# Substitutions in a minibinder against ribosomal protein bS6

The target was small ribosomal subunit protein bS6 from the FCB group.

Target sequence: MLPRRHFVRSYETIVVLDAGLEEEPIEQEVNAIEQIITSHSSGEMVDTERWGNRKLSYEMNDKRQGYYTLFRFNSEPDVLDELTRAFKLNENVLRHIIKRVKQHQVANQIEADKQKTEGKES

Starting binder: GDEEEVEVVEMEDDKLSYQILYMLLQWRAFRREARERGVEITPEERDRFLDRQIEAFPAGKAEVERLLAQ

Predicted structure:
């Protein structure tokens, strides 16, 4: 008998780290996040994109810069609670968002653009 | 069609900060899908995409564009 369902989904998260961190502590933070994901039996990293330091035109949390990293991964949803807890407890994480990847956004936009134009003309 | 609902896990209570990250994430996913499909995205198509994601937040869109330019 199958003991449980397998609902592996695609996720992306942007994590903004304190830009005052040196390169090695930043790499340690990025690696720790990857380890949380891969420590789950269904967790698999797809890609890690380091965007680097970015300046905000508006200061947030008394910081004008952050180090932005995008993580793309596949996992069952149970990893989300651990990631969320880790981000909230980590004083070096200024901001984060986790989102499930939506399929067909490009095709949907093309179709929506055609329907809007065609509907107006008809 | 859109076979799966978008699930947004919000961990940030600053509306503008959240909107900026949300739009960045949506834009990156959109670009990646376009690359996978062999579709080039024009500046006009980018603008329409961003407008559809968060229509009422011009400051958020401007900040996203500024961050992407860096």
């Amino acid at each position: 008998m199958l003991p449980r369902r397998h609902f592996v989904r695609s996720y992306e998260t942007i994590v903004v780290l304190d830009a005052g961190l040196e390169e090695e502590p930043i790499e340690q933070e990025v690696n720790a996040i990857e380890q949380i994901i891969t420590s789950h039996s269904s967790g698999e990293m797809v890609d890690t994109e380091r965007w680097g330091n970015r300046k905000l035109s508006y200061e947030m949390n008394d910081k004008r810069q952050g180090y932005y990293t995008l993580f793309r991964f596949n996992s069952e949803p149970d990893v989300l609670d651990e990631l969320t807890r880790a981000f909230k407890l980590n004083e070096n994480v200024l901001r984060h968002i986790i989102k499930r990847v939506k399929q067909h956004q490009v095709a949907n936009q093309i179709e929506a653009d055609k329907q809007k134009t065609e509907g107006k003309e008809s | 069609g859109d076979e799966e609902e978008v699930e947004v896990v919000e961990m940030e209570d600053d509306k503008l900060s959240y909107q900026i990250l949300y739009m960045l994430l949506q834009w990156r996913a959109f670009r990646r899908e376009a690359r996978e499909r062999g579709v080039e995205i024009t500046p006009e198509e980018r603008d329409r995409f961003l407008d559809r994601q968060i229509e009422a937040f011009p400051a958020g869109k401007a900040e996203v564009e500024r961050l992407l330019a860096q």

All structures were computer models, and all binding effects were predicted from the modelled interfaces rather than measured.

## Round 1: p.Arg52Lys

The p.Arg52Lys substitution produced no predicted change in binding. In the binder's second helix, Arg52 had hydrogen-bonded to target Gln109 and formed a salt bridge with Asp113, while lying near the like-charged Lys116. Lysine retained the positive charge, but the variant could not be placed reliably on the target, so its contacts remained unknown. The starting design stayed as the current lead.

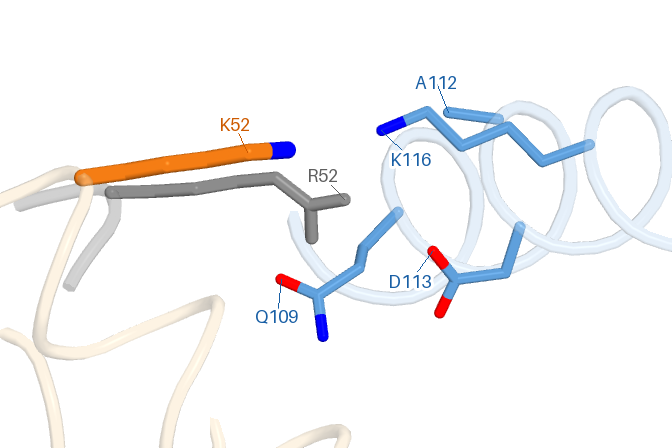
Close-up of p.Arg52Lys with target Gln109, Asp113 and Lys116, showing the old side chain in gray, the new one in orange and target residues in blue. Throughout, dashed lines are the polar contacts of just the one model drawn; the discussion ignores those that don't recur across predictions.

## Round 2: p.Glu3Tyr

The p.Glu3Tyr variant appeared comparable to the current lead in predicted binding. Glu3, in the binder's N-terminal loop, had made no stable target contact. The variant's binding pose was uncertain, leaving no evidence that the aromatic ring had found a partner, and it was not retained.

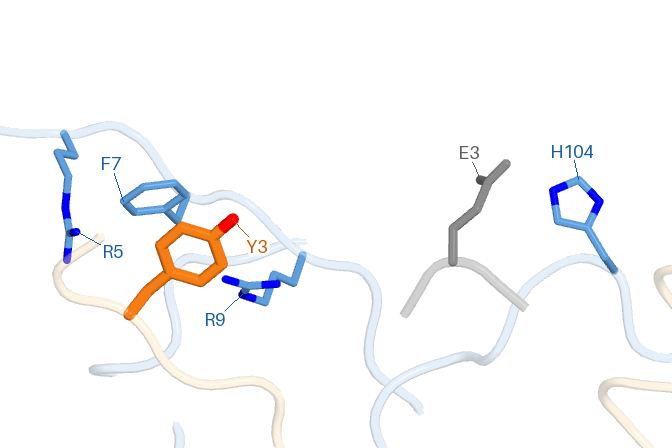
The p.Glu3Tyr variant laid onto the earlier design's pose, with target Arg5, Phe7, Arg9 and His104.

## Round 3: p.Phe30Tyr

Relative to the current lead, p.Phe30Tyr was predicted to give a better binder. Phe30, in the binder's first helix, had rested against target Gln105, Val106 and Gln109. Tyr30 instead packed against Gln109 and Ile110 and hydrogen-bonded to Asp113. The added hydroxyl probably helped by giving the ring a polar anchor on this target helix.

Nearby, binder Glu33 gave up its contacts with target His104 and its hydrogen bond to the Gln105 backbone, and gained packing against Ala107 and Ile110. The backbone of binder Glu40 also acquired a hydrogen bond to target Lys114. The variant became the current lead.

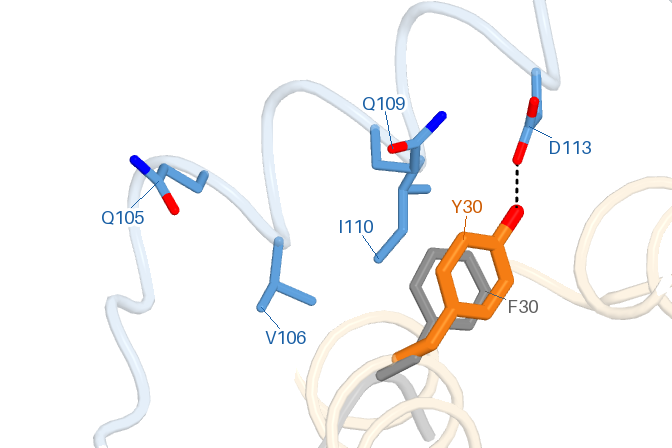
Close-up of p.Phe30Tyr with target Gln105, Val106, Gln109, Ile110 and Asp113.

## Round 4: p.Leu16Gly

The binder was next altered by p.Leu16Gly, with no net effect on predicted binding. Leu16, in the first helix, had packed against target Tyr58, whereas glycine made no persistent contact. This hydrophobic contact therefore seemed dispensable, but removing it offered no advantage, and leucine was kept.

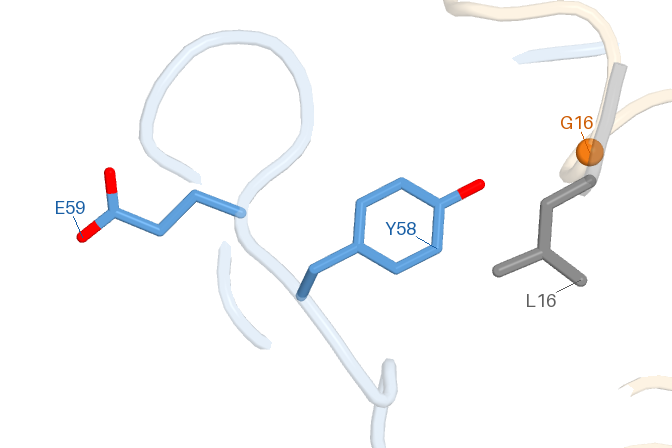
Close-up of p.Leu16Gly with target Tyr58 and Glu59.

## Round 5: p.Glu40Gln

With p.Glu40Gln, predicted affinity stayed about where it was. Both residues at this binder loop position hydrogen-bonded to target Lys114 through their own backbone, which plausibly explained why the side-chain charge mattered little. The current lead was unchanged.

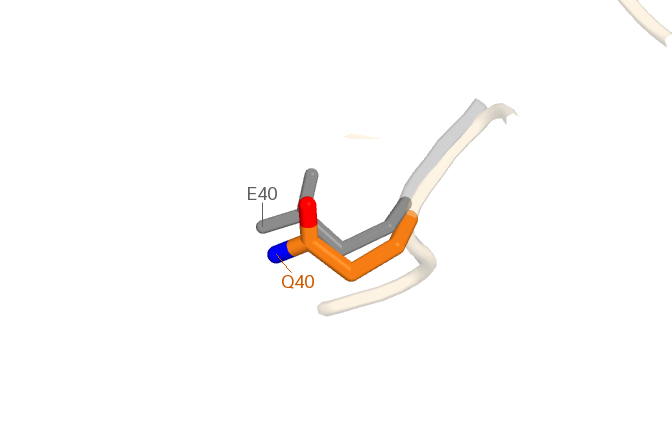
Close-up of p.Glu40Gln, with no target residue near enough to be drawn.

## Round 6: p.Leu68Val

The p.Leu68Val substitution made no appreciable difference to predicted binding. Neither leucine nor the smaller valine engaged the target consistently from this site in the binder's third helix. Elsewhere, binder Val9 gained packing against target Thr84 without evident benefit, and the substitution was dropped.

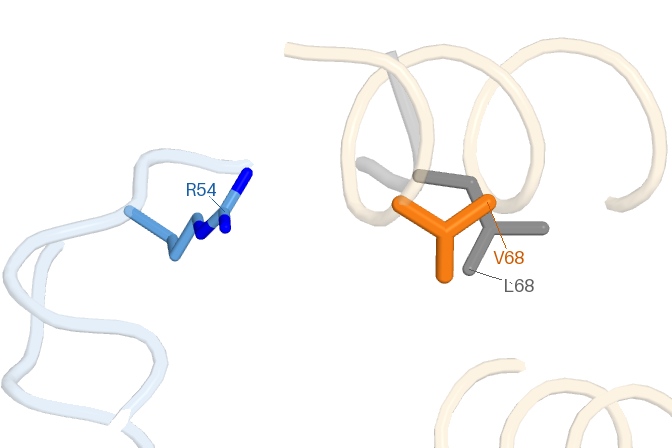
Close-up of p.Leu68Val with target Arg54.

## Round 7: p.Val39Ala

The p.Val39Ala variant looked like a step backward in predicted binding. Val39, in the loop after the binder's first helix, had packed against target Lys114, which alanine only grazed. The branched side chain probably supplied useful nonpolar contact with the lysine's hydrocarbon portion. New packing of binder Ala34 against target Ile110, and of binder Glu63 against target Ser57, did not compensate. Valine was kept.

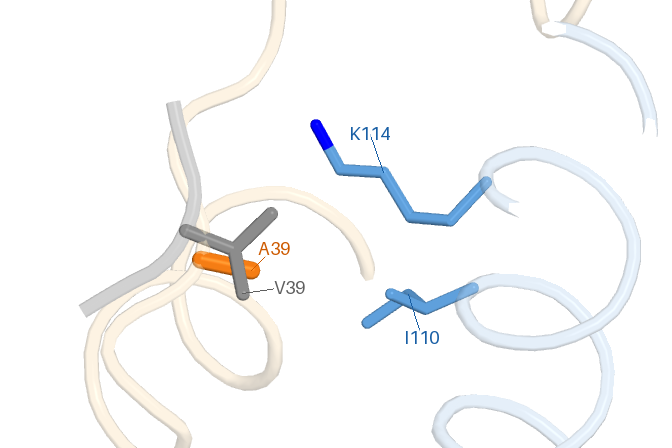
Close-up of p.Val39Ala with target Ile110 and Lys114.

## Round 8: p.Glu45Leu

Against the current lead, p.Glu45Leu was predicted to leave binding essentially unchanged. Glu45, in the binder's second helix, had packed against and formed a salt bridge with target Lys114, and had hydrogen-bonded to Thr117. Leucine replaced the polar interactions with packing against Asp113 and Lys114.

Other contacts shifted in both directions: binder Val39 gained packing against target Ile110, for example, while binder Tyr30 lost packing against target Gln109. The gains and losses may have balanced, and the substitution was not adopted.

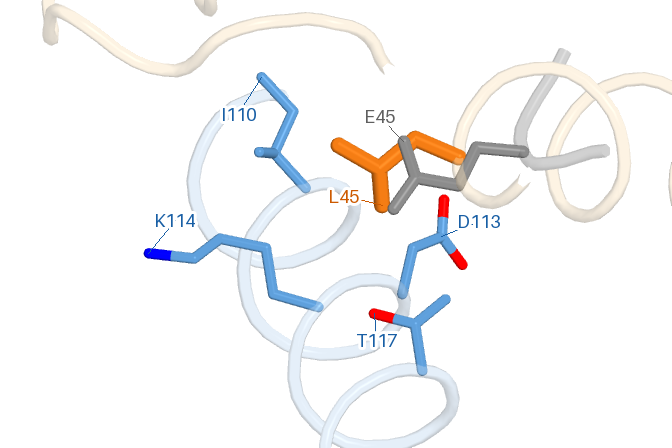
Close-up of p.Glu45Leu with target Ile110, Asp113, Lys114 and Thr117.

## Round 9: p.Glu63Phe

Introducing p.Glu63Phe had no net effect on predicted binding. From the binder's third helix, Glu63 had packed against target Leu56 and Tyr58 and hydrogen-bonded to the backbone and side chain of Ser57. Phenylalanine could form neither bond and merely brushed Lys55 and Leu56. The glutamate's bonds to this target loop thus appeared nonessential, although Glu63 remained in the current lead.

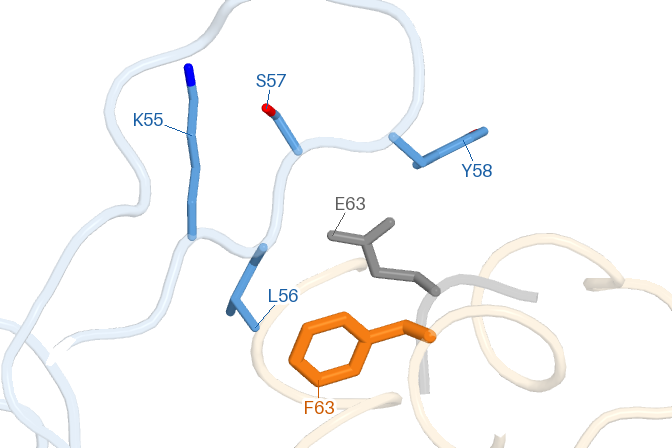
Close-up of p.Glu63Phe with target Lys55, Leu56, Ser57 and Tyr58.

## Round 10: p.Glu4Asp

With p.Glu4Asp, modelled affinity held roughly level. Glu4, in the binder's N-terminal loop, had lacked a stable partner, whereas the shorter aspartate formed salt bridges with target Arg9 and Arg100. Such pairs may have contributed little because they competed with water and tethered a probably flexible terminus. The substitution was not retained.

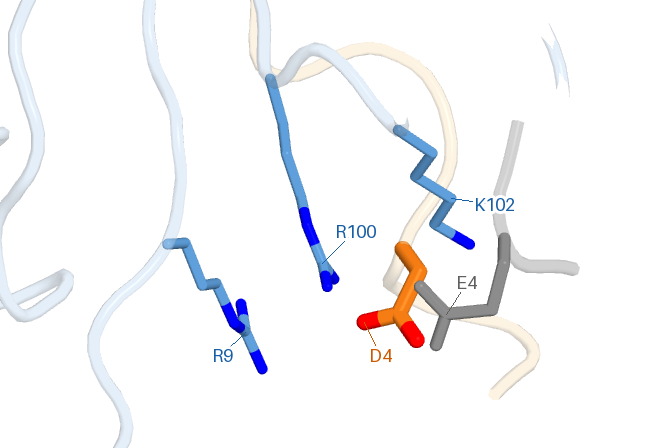
Close-up of p.Glu4Asp with target Arg9, Arg100 and Lys102, the old binder laid onto the new pose.

## Round 11: p.Glu5Gln

The p.Glu5Gln substitution yielded no predicted change in binding. In the same binder loop, Glu5 had made only glancing contact with target Lys102 and Gln105, and the neutral glutamine made none consistently. Binder Glu63 and Leu67 gained packing against target Ser57 and Tyr68, respectively, but the current lead was not displaced.

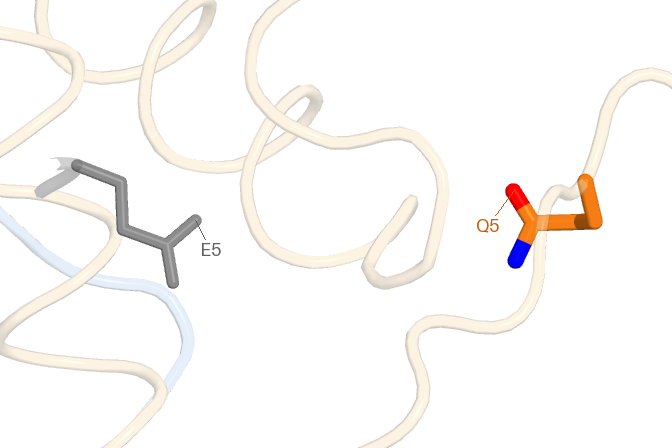
Close-up of p.Glu5Gln, the old binder laid onto the new pose, with no target residue near enough to be drawn.

## Round 12: p.Glu10Gly

The p.Glu10Gly variant looked like an improvement in predicted binding. Glu10, in the binder's short strand, had made no stable target contact, and glycine only lightly touched target His96 and Ile97. The new interactions lay earlier in the binder chain: Val8 packed against target Lys99, Glu7 formed a salt bridge with target Lys102, and Glu5 packed against target Arg9.

Removing the side chain, or freeing the backbone, may have allowed this segment to settle along the target's strand. The variant became the current lead.

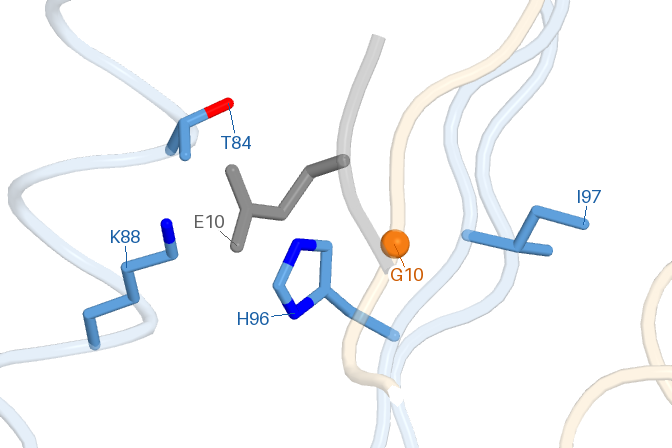
Close-up of p.Glu10Gly with target Thr84, Lys88, His96 and Ile97.

## Round 13: p.Glu5Gln

Against the current lead, which now carried Gly10, p.Glu5Gln was again predicted to leave binding unchanged. This time binder Glu5 had packed against target Arg9 and Pro77 and formed salt bridges with Arg9 and Arg100. Glutamine preserved none of these, and binder Arg48 also lost contacts with target Asp113 and Lys116. As with Asp4, terminal charge pairs seemed to count for little. Glu5 was kept.

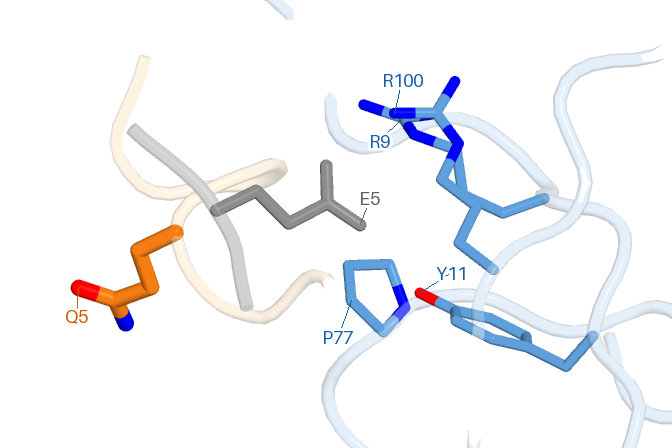
Close-up of p.Glu5Gln with target Arg9, Tyr11, Pro77 and Arg100.

## Round 14: p.Lys15Pro

The binder was then modified by p.Lys15Pro, with no net consequence for predicted binding. Neither residue contacted the target stably, although binder Met11 lost packing against target Val93. Proline was possibly tolerated because the site lay at the start of the first helix, where its missing amide hydrogen would matter least. It was not carried forward.

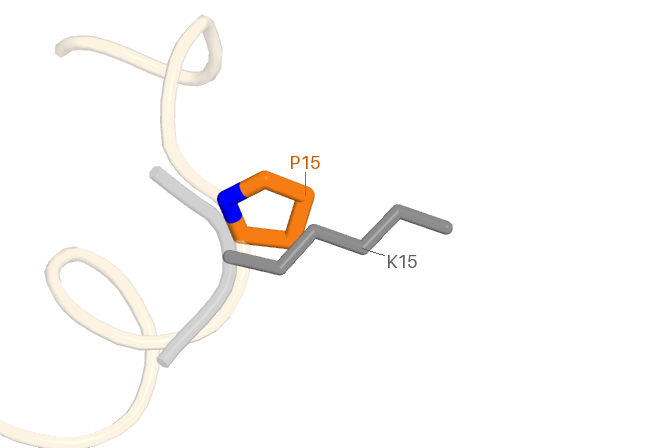
Close-up of p.Lys15Pro, with no target residue near enough to be drawn.

## Round 15: p.Gly60Ala

With p.Gly60Ala, predicted affinity rose. Neither residue made a stable target contact from this position in the binder's third helix. Elsewhere, binder Met11 lost its packing against target Val93 and its backbone hydrogen bond with His96, and binder Arg48 lost a hydrogen bond to the backbone of target Asp113.

The contacts therefore did not explain the gain. Alanine favors helices more than glycine does and may have stabilized the binder's fold. The variant became the current lead.

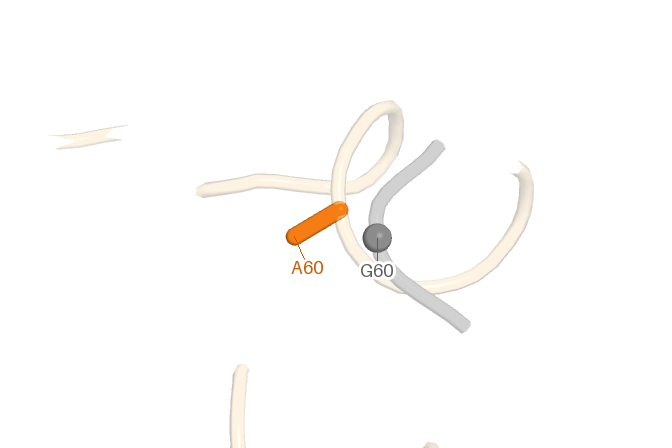
Close-up of p.Gly60Ala, with no target residue near enough to be drawn.

## Round 16: p.Glu63Asp

The p.Glu63Asp substitution gave a worse predicted binder. Aspartate preserved the hydrogen bonds to target Ser57 but packed against Leu56 and Ser57 rather than Ser57 and Tyr58. Binder Arg66 exchanged packing against target Ser57 for a hydrogen bond to the Lys55 backbone, and binder Gln70 gained a hydrogen bond to target Arg54.

Because phenylalanine had been tolerated without the Ser57 bonds or Tyr58 packing, lost contacts were an unconvincing explanation. Aspartate's low helix propensity, or its charge held closer to the backbone, may have been responsible. Glu63 was kept.

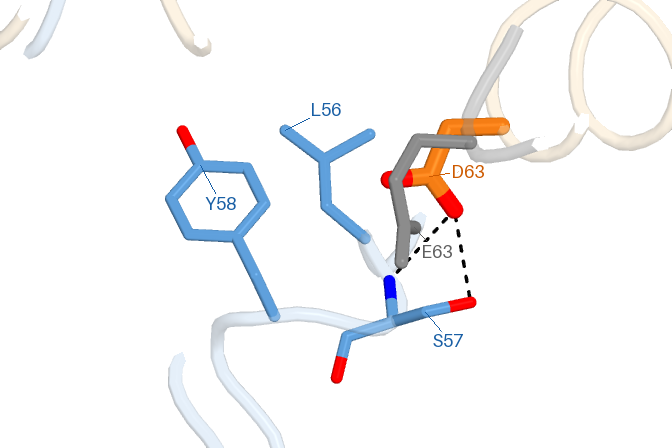
Close-up of p.Glu63Asp with target Leu56, Ser57 and Tyr58.

## Round 17: p.Glu33Val

The p.Glu33Val variant appeared inferior to the current lead in predicted binding. Both residues packed against target Val106, Ala107 and Ile110 from the binder's first helix, so local contacts did not account for the decline. Farther away, binder Glu7 lost its backbone hydrogen bond with target Arg100 and its salt bridge with Lys102, and binder Glu5 lost its salt bridge with Arg100.

Binder Val9 and Ala29 gained packing against target His96 and Val101, respectively. The β-branched valine may have suited the helix poorly and shifted the binder's seating. It was not adopted.

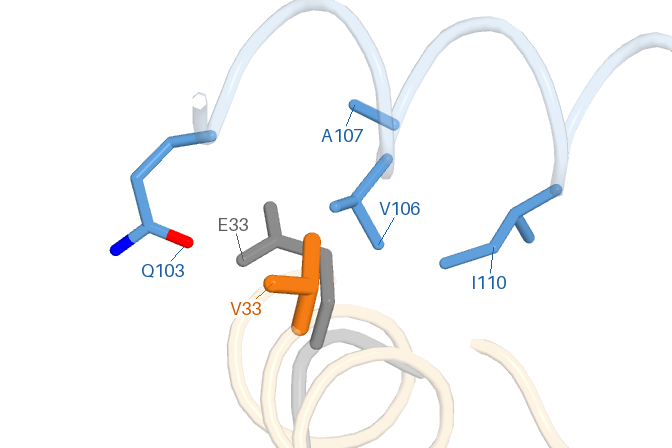
Close-up of p.Glu33Val with target Gln103, Val106, Ala107 and Ile110.

## Round 18: p.Ile54Ala

Compared with the current lead, p.Ile54Ala was predicted to strengthen binding. Neither residue engaged the target stably from this site in the binder's second helix. However, binder Asp14 gained packing and a salt bridge with target Arg95, while binder Ser17 switched its hydrogen bond from Arg95 to target Tyr58. Binder Glu5 lost its salt bridges with target Arg9 and Arg100.

The effect was presumably indirect, with the smaller, helix-favoring alanine adjusting how the binder's helices fitted together. The substitution was carried forward.

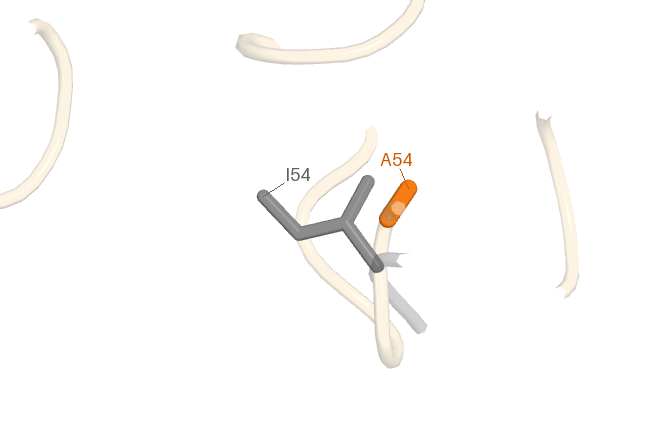
Close-up of p.Ile54Ala, with no target residue near enough to be drawn.

## Final design

The best design combined p.Glu10Gly, p.Phe30Tyr, p.Ile54Ala and p.Gly60Ala. It was predicted to bind far better than the starting design, and its interface was modelled with confidence.

Final sequence: GDEEEVEVVGMEDDKLSYQILYMLLQWRAYRREARERGVEITPEERDRFLDRQAEAFPAAKAEVERLLAQ

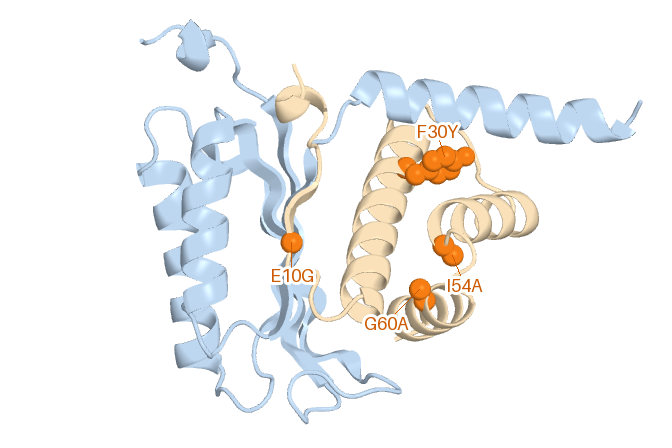
The final complex, with the target in pale blue, the binder in pale orange and side chains that differ from the start as orange spheres.

## What the predictions favored against bS6

The modelled interface centered on the binder's first helix. Hydrophobic Tyr18, Leu21, Tyr22, Leu24 and Leu25 covered a target sheet surface that included Ile14, Val16, Trp51 and Ile97. At its edges, binder Asp14, Arg28 and Arg32 complemented the charges of target Arg95, Glu49 and Glu12, respectively. Binder Glu7, Val9 and Met11 paired through their backbones with target Arg100, Ile98 and His96. None of these binder residues was substituted, so their importance was inferred from structure alone.

Along the target helix spanning Val106 to Lys114, the predictions favored a hydrogen-bonding aromatic residue at binder position 30, glutamate over valine at 33, and valine's nonpolar bulk at 39. They also favored glycine at 10, beside the target strand, and alanine at helical positions 54 and 60, away from direct contact.

The predictions argued against trimming Val39 to alanine, and against the poorer helix formers valine at 33 and aspartate at 63, even where local contacts largely survived. Adding or removing salt bridges at binder positions 4 and 5 made little predicted difference.